# Substitutions in a minibinder against the DinI-like protein of retron Ec67

A helix-borne tryptophan, with nonpolar neighbours and an adjacent glutamate, marked the binding site on the target, the DinI-like protein of retron Ec67 from Escherichia coli. The starting design, an 83-residue minibinder, faced it mainly through helix 3. All structures and outcomes described here were computed with a structural model and remain unverified by measurement.

Target sequence: MRIEIMIDKEQKISQSTLDALESELYRNLRPLYPKTVIRIRKGSSNGVELTGLQLDEERKQVMKIMQKVWEDDSWLH

Starting binder sequence: PAREVLARLDRLFAEGDIPEILDLLKRAFRRNADKIDRYPRAFELVQLGKAFVEIFYRPGDIDRVDDRIAERLRSALSVVLSN

Here is the predicted structure of the unmutated complex.
């Protein structure tokens, strides 16, 4: 499974925050999807793309996990 | 004024008006950019929340933003607007 996250570079989110988000996503996804690869890039818009999942149920599960990670502020230290 | 902006944000979340939420956050950021060095965490939380809404919620397709995200955005925006 591959996750590509694009963050609008005009939002000025620090690289240390994006690195923390990446680490927390790995922590939550690799127990279920051991071959997870995550890329967070700065670009012209905010977005996410998931590839390498065959079932719609798997895509929904991964989106919910990412949403939960983002909702939890414990990794923002 | 901060009270009016926060009240509008609360109403927009209740209505699920994603485009207006995103516009409000963008304008608030631009109008308060001179404070970014003093409150870098609050500005970052507002921008992360804006990115979250854009990534996980589509205009017209989602009933409303999760309450936890809405409260985090409101709290961060309150700091940006009040100081």
């Amino acid at each position: 499974m591959r996750i590509e996250i694009m963050i609008d570079k005009e939002q000025k989110i620090s690289q240390s925050t994006l690195d923390a988000l990446e680490s927390e996503l790995y922590r939550n996804l690799r127990p279920l999807y051991p071959k997870t690869v995550i890329r967070i890039r700065k670009g012209s818009s905010n977005g996410v793309e998931l590839t390498g999942l065959q079932l719609d149920e798997e895509r929904k599960q991964v989106m919910k996990i990412m949403q939960k990670v983002w909702e939890d502020d414990s990794w923002l230290h | 004024p901060a009270r009016e902006v926060l009240a509008r944000l609360d109403r927009l979340f209740a209505e699920g008006d994603i485009p207006e939420i995103l516009d409000l956050l963008k304008r608030a950021f631009r109008r308060n950019a001179d404070k970014i060095d003093r409150y870098p965490r609050a500005f970052e939380l507002v921008q992360l929340g804006k990115a979250f809404v854009e990534i996980f919620y589509r205009p017209g397709d989602i009933d409303r933003v999760d309450d936890r995200i809405a409260e985090r955005l409101r709290s961060a925006l309150s700091v940006v607007l009040s100081n």

Each candidate was made from, and compared with, the best design up to that point, called the parent. Substitutions always refer to the binder.

## 1. A51→V

Once A51→V was made, the binder was predicted to grip the target about as tightly as the parent did. Alanine, in helix 3, rested against target N46, and valine also reached Q11 and W70. Elsewhere, binder R41 lost its hold on target L76. The larger side chain appeared to fit without net benefit and was not kept.

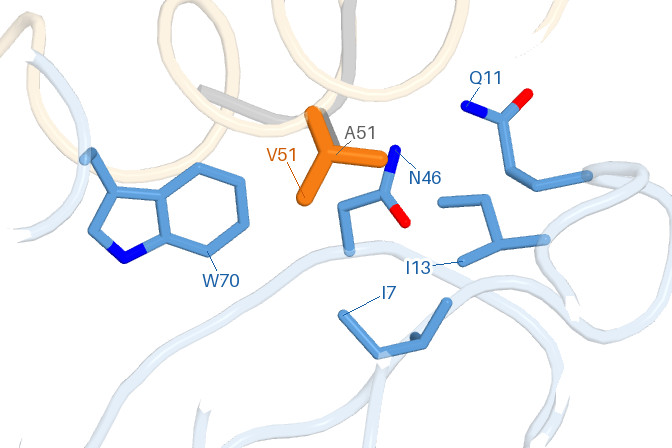
A51→V beside target Q11, N46 and W70, with the old side chain in gray, the new one in orange and target residues in blue. Only one of the repeated predictions is pictured each time, with dashes for its possible hydrogen bonds; the text goes by what most predictions agree on, which may be fewer bonds.

## 2. K50→T

With K50→T, predicted affinity went up. Lysine at this helix 3 position only grazed target Q11, and threonine grazed Q11 and N46, so the contacts did not explain the gain. The candidate became the parent.

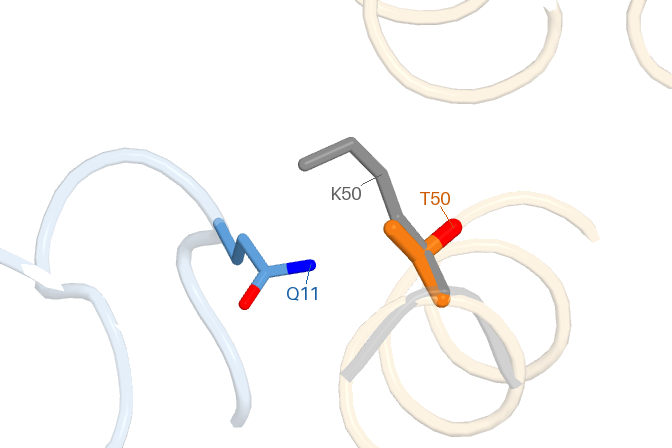
K50→T beside target Q11.

## 3. F56→L

Following F56→L, the target was predicted to be bound about as well as by the parent. The helix 3 phenylalanine lay against target M63, M66, Q67 and W70, and leucine retained all but M63. A sizeable aliphatic side chain thus seemed able to replace the ring on this largely nonpolar patch. The parent kept F56.

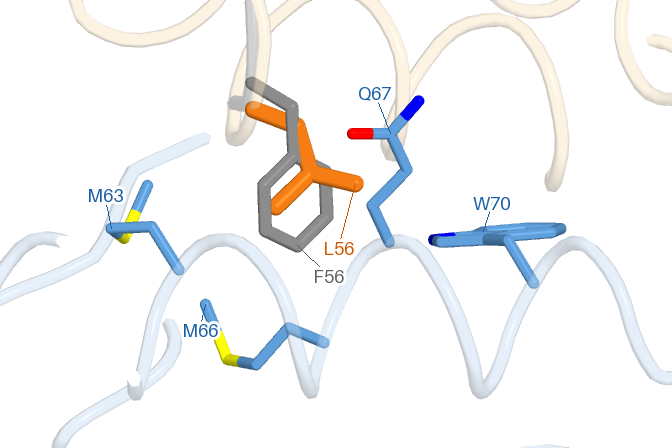
F56→L with target M63, M66, Q67 and W70.

## 4. F56→T

The computed effect of F56→T on binding, judged against the parent, was a slight reduction. Threonine held on to target M63 but gave up M66, Q67 and W70. Shorter and more polar than leucine or phenylalanine, it probably covered too little of the patch. Binder E44 also lost its hydrogen bonds to target S14. The substitution was dropped.

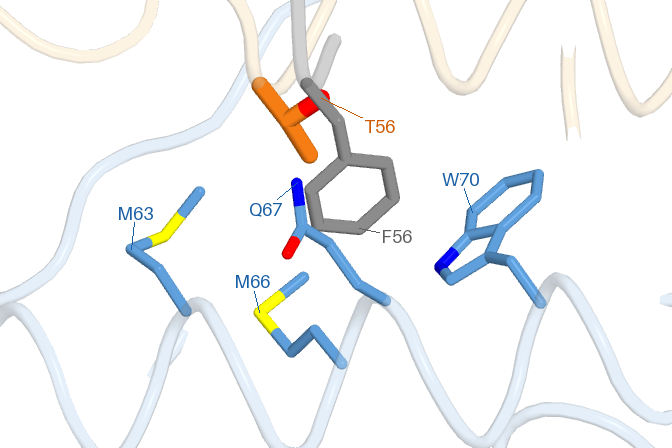
F56→T with target M63, M66, Q67 and W70.

## 5. L48→T

Against the parent, L48→T lost on predicted binding. Leucine, in helix 3, nestled against target I13 and T17, whereas threonine met W75 instead. Nearby contacts, from binder E44 to target T17 and from binder Q47 to target I13, also disappeared. A small polar residue was probably a poor partner for the nonpolar isoleucine, and L48 stayed.

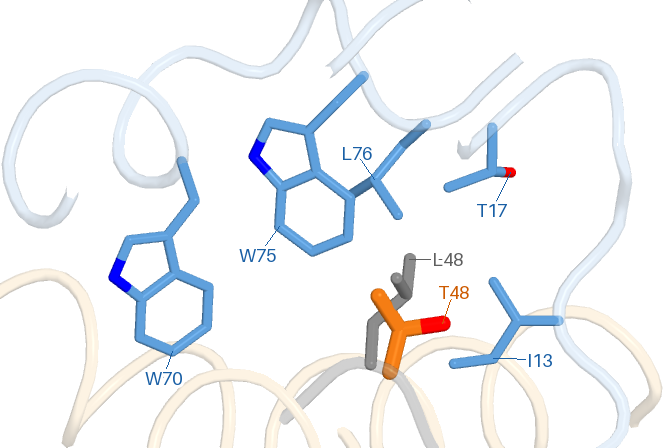
L48→T among target I13, T17, W70, W75 and L76.

## 6. A51→T + R72→L

Once A51→T + R72→L was introduced, the modelled grip was looser than the parent's. T51 formed a hydrogen bond to target Q11 and touched N46 and W70. In helix 4, R72 had hydrogen-bonded to the backbone of target W70 and E71, which a leucine side chain cannot do, and L72 merely brushed target D73. Those lost bonds were a plausible cause, although neither substitution was tested alone. Both were discarded.

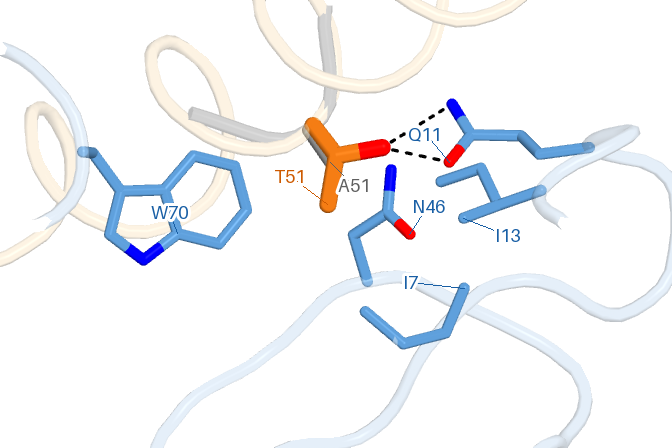
A51→T near target Q11, N46 and W70.

## 7. Q47→G + P59→A

With Q47→G + P59→A, predicted affinity rose by a large margin. Binder Q47 had leaned on target Q11 and I13, with a backbone hydrogen bond to Q11, while glycine hardly reached either. Binder P59 had no stable contact, and alanine only skimmed target V48, R59 and M63. Elsewhere, binder F29 in helix 2 settled against target Q11 and K12, and binder L48 gained target W70 while losing T17.

Removing the glutamine side chain may have let the target approach helix 2. Replacing proline, which lacks a backbone amide hydrogen, may also have steadied helix 3, where both positions lie. The two contributions could not be separated, and the pair was carried forward.

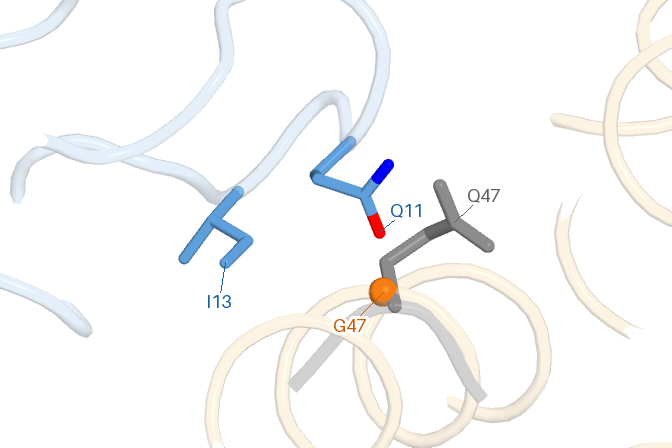
Q47→G beside target Q11 and I13.

## 8. I55→A

Following I55→A, the target was expected to be bound about as well as by the new parent. Alanine at this helix 3 position preserved contact with target N46, G47 and V48, losing only W70. That stretch apparently lay close enough for a methyl group to reach. The parent was unchanged.

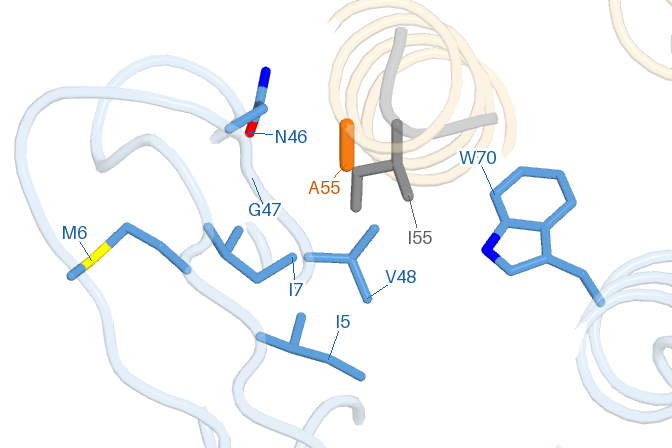
I55→A with target N46, G47, V48 and W70.

## 9. A51→V

The predicted effect of A51→V, judged against the current parent, was neutral. Valine firmed up alanine's glancing contacts with target I7, Q11 and N46, but binder L48 and I55 both lost contact with target W70. Added bulk seemed to redistribute the packing without improving it, and A51 was retained.

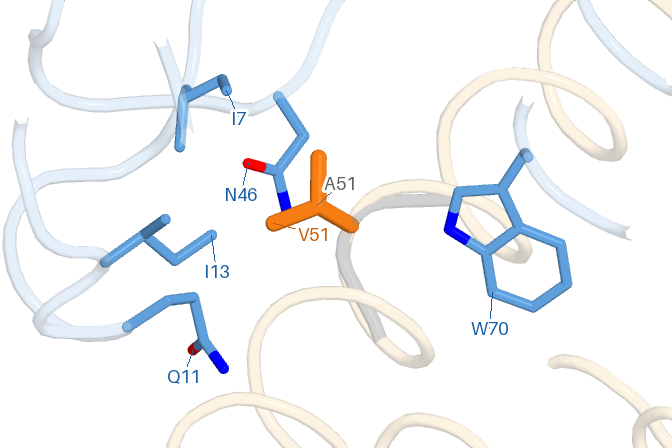
A51→V among target I7, Q11, I13, N46 and W70.

## 10. R38→N + I69→S

Against the parent, R38→N + I69→S roughly tied on predicted binding. Position 38, in helix 2, made no lasting target contact with either side chain. In helix 4, I69 had rested on target E71, which serine scarcely reached. The tie suggested that this nonpolar contact with a charged residue mattered little. Neither substitution was kept.

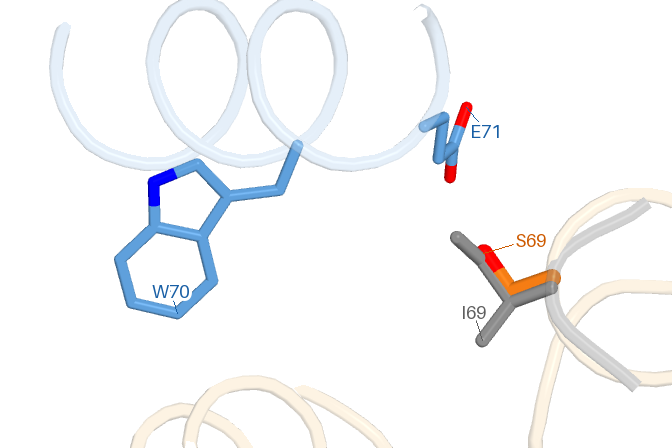
I69→S near target W70 and E71.

## 11. G47→N + T50→H

Once G47→N + T50→H was made, the binder was predicted to hold the target more loosely than the parent did. Both new residues hydrogen-bonded to target Q11, asparagine through the target's backbone, where glycine and threonine had offered no such bonds. However, binder F29 came away from target Q11 and K12. The larger side chains may have held that segment off helix 2, though neither could be singled out. The pair was rejected.

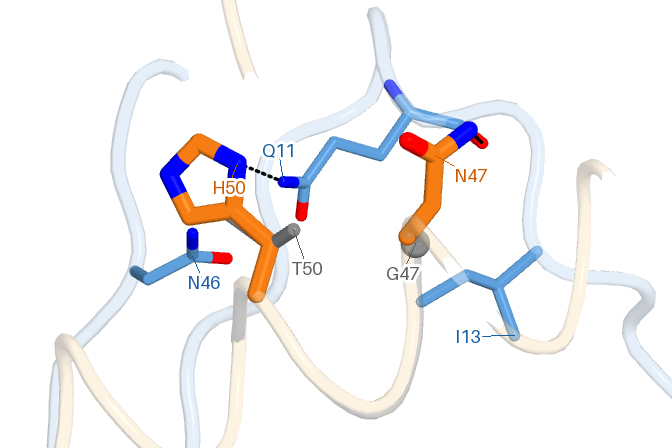
G47→N + T50→H with target Q11, I13 and N46.

## 12. D66→K

With D66→K, predicted affinity stayed essentially flat. Aspartate, in the binder loop before helix 4, placed a negative charge near target E71, and lysine turned this into a salt bridge. The cost of desolvating and ordering a flexible lysine may have cancelled the attraction. Binder L48 also lost contact with target W75 and L76. The parent stood.

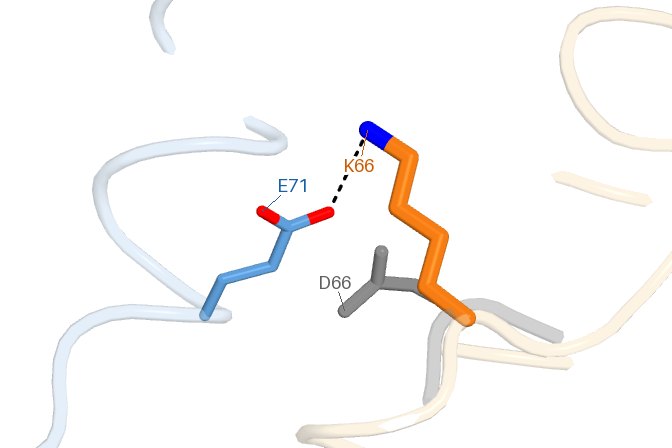
D66→K beside target E71.

## 13. L48→V + T50→F

Following L48→V + T50→F, the target was predicted to be bound far worse than by the parent. Valine kept leucine's contacts with target I13, W70 and L76 but lost W75. Phenylalanine touched target Q11, as threonine had, yet binder F29 again lost target Q11 and K12. Shorter reach at position 48, crowding at position 50, or both could have been responsible. Neither change was retained.

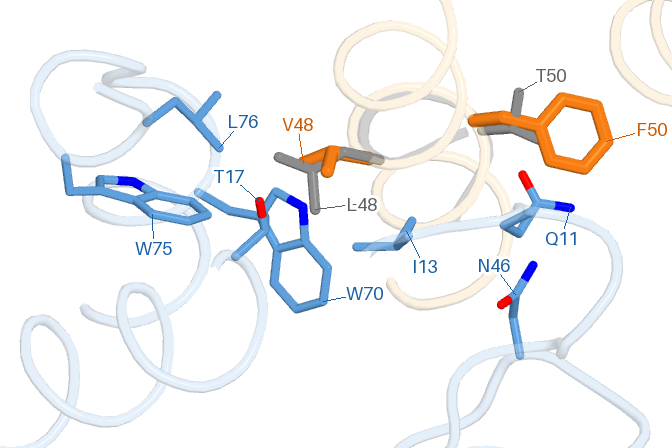
L48→V + T50→F among target Q11, I13, W70, W75 and L76.

## 14. D66→S

The computed effect of D66→S on binding, relative to the parent, was a slight improvement. Serine removed the like-charge pairing with target E71 and hydrogen-bonded to it, while binder R68 gained a bond to the same residue's backbone. Lysine had also relieved the repulsion, without benefit, so serine's compact hydrogen-bonding geometry may have made the difference. This candidate became the parent.

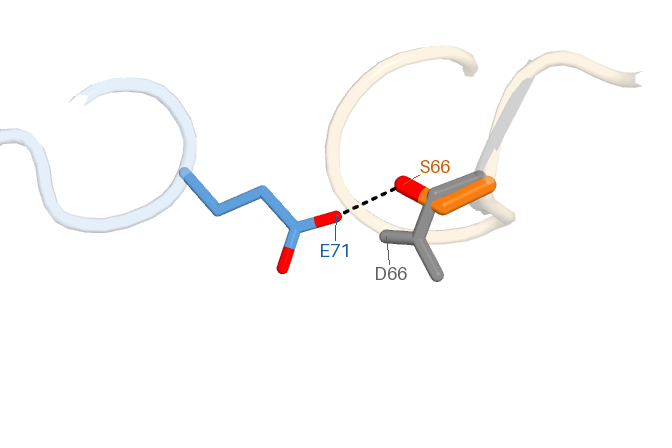
D66→S beside target E71.

## 15. F52→Y

Against that parent, F52→Y came out about even on predicted binding. The helix 3 phenylalanine lay against target W70. Tyrosine kept this contact, reached target Q67 and hydrogen-bonded to E71. Binder R68 and R72, however, lost their bonds to the E71 backbone, suggesting an exchange of polar contacts with no net gain. F52 remained.

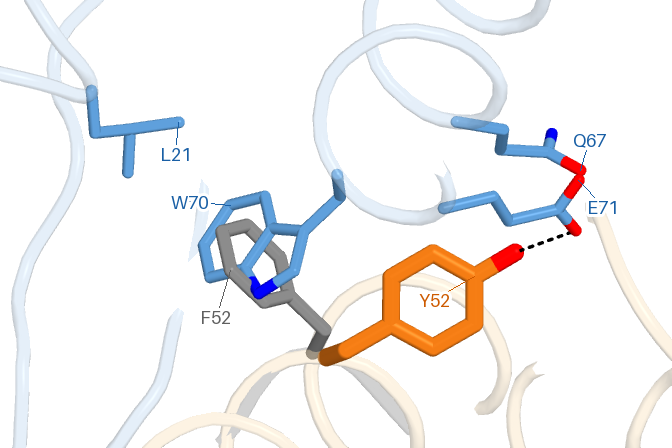
F52→Y with target L21, Q67, W70 and E71.

## 16. R30→D + D61→L

Once R30→D + D61→L was introduced, the expected grip was weaker than the parent's. In helix 2, R30 had only brushed target E10, and aspartate made no stable contact. At loop position 61, leucine still touched target M63 but forfeited aspartate's salt bridge with target R59. Hydrogen bonds from binder S66, R68 and R72 to target E71 also vanished. The lost polar contacts were a plausible cause, though a new negative charge near target E10 could have contributed. The pair was dropped.

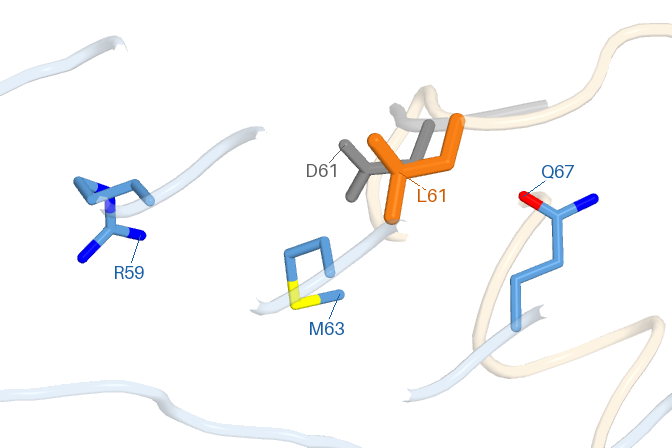
D61→L near target R59, M63 and Q67.

## 17. I55→A

With I55→A, now in the parent carrying S66, predicted affinity was about level. Both side chains contacted target N46, G47 and V48, and binder F56 newly reached target V48, perhaps compensating for the lost bulk. The substitution was not adopted.

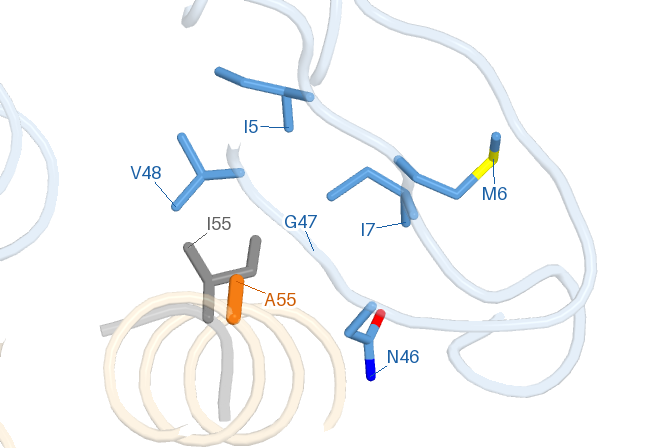
I55→A with target N46, G47 and V48.

## The best design and what the target favored

Candidate 14 was the best design overall. It carried Q47→G + K50→T + P59→A + D66→S and was predicted to bind far better than the starting design, with a confidently modelled interface.

Final binder sequence: PAREVLARLDRLFAEGDIPEILDLLKRAFRRNADKIDRYPRAFELVGLGTAFVEIFYRAGDIDRVSDRIAERLRSALSVVLSN

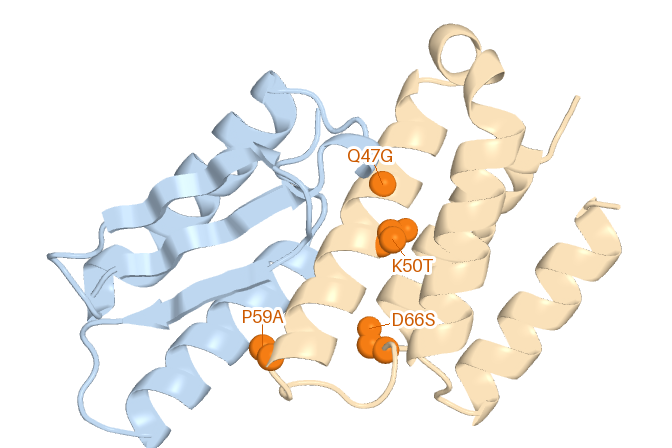
The whole final complex, with the target in pale blue, the binder in pale orange and the side chains that differ from the start as orange spheres.

The predictions favored a nonpolar helix 3 face, with binder L48 against target I13 and L76, F52 against W70, and F56 across M63, M66, Q67 and W70. Leucine was preferred to threonine at position 48. Position 52 accepted either aromatic residue tried, and position 56 accepted leucine but slipped slightly with threonine. Alanine served about as well as valine at position 51 or isoleucine at position 55.

Near target Q11, the predictions favored small side chains: threonine at binder position 50 and glycine at 47, the latter tested together with alanine in place of proline at 59. In that arrangement, binder F29 reached target Q11 and K12.

Polar contacts framed this core. Binder E44 bonded to target S14 and T17, and binder E54 and R58 to target N46, although these positions were not varied. Binder D61 paired with target R59, while binder S66, R68 and R72 converged on target E71, where serine was slightly preferred to aspartate and lysine brought no gain.

On the less certain evidence of paired substitutions, the predictions argued against enlarging binder positions 47 and 50, even for extra hydrogen bonds, and against replacing binder D61 or R72 with a nonpolar side chain.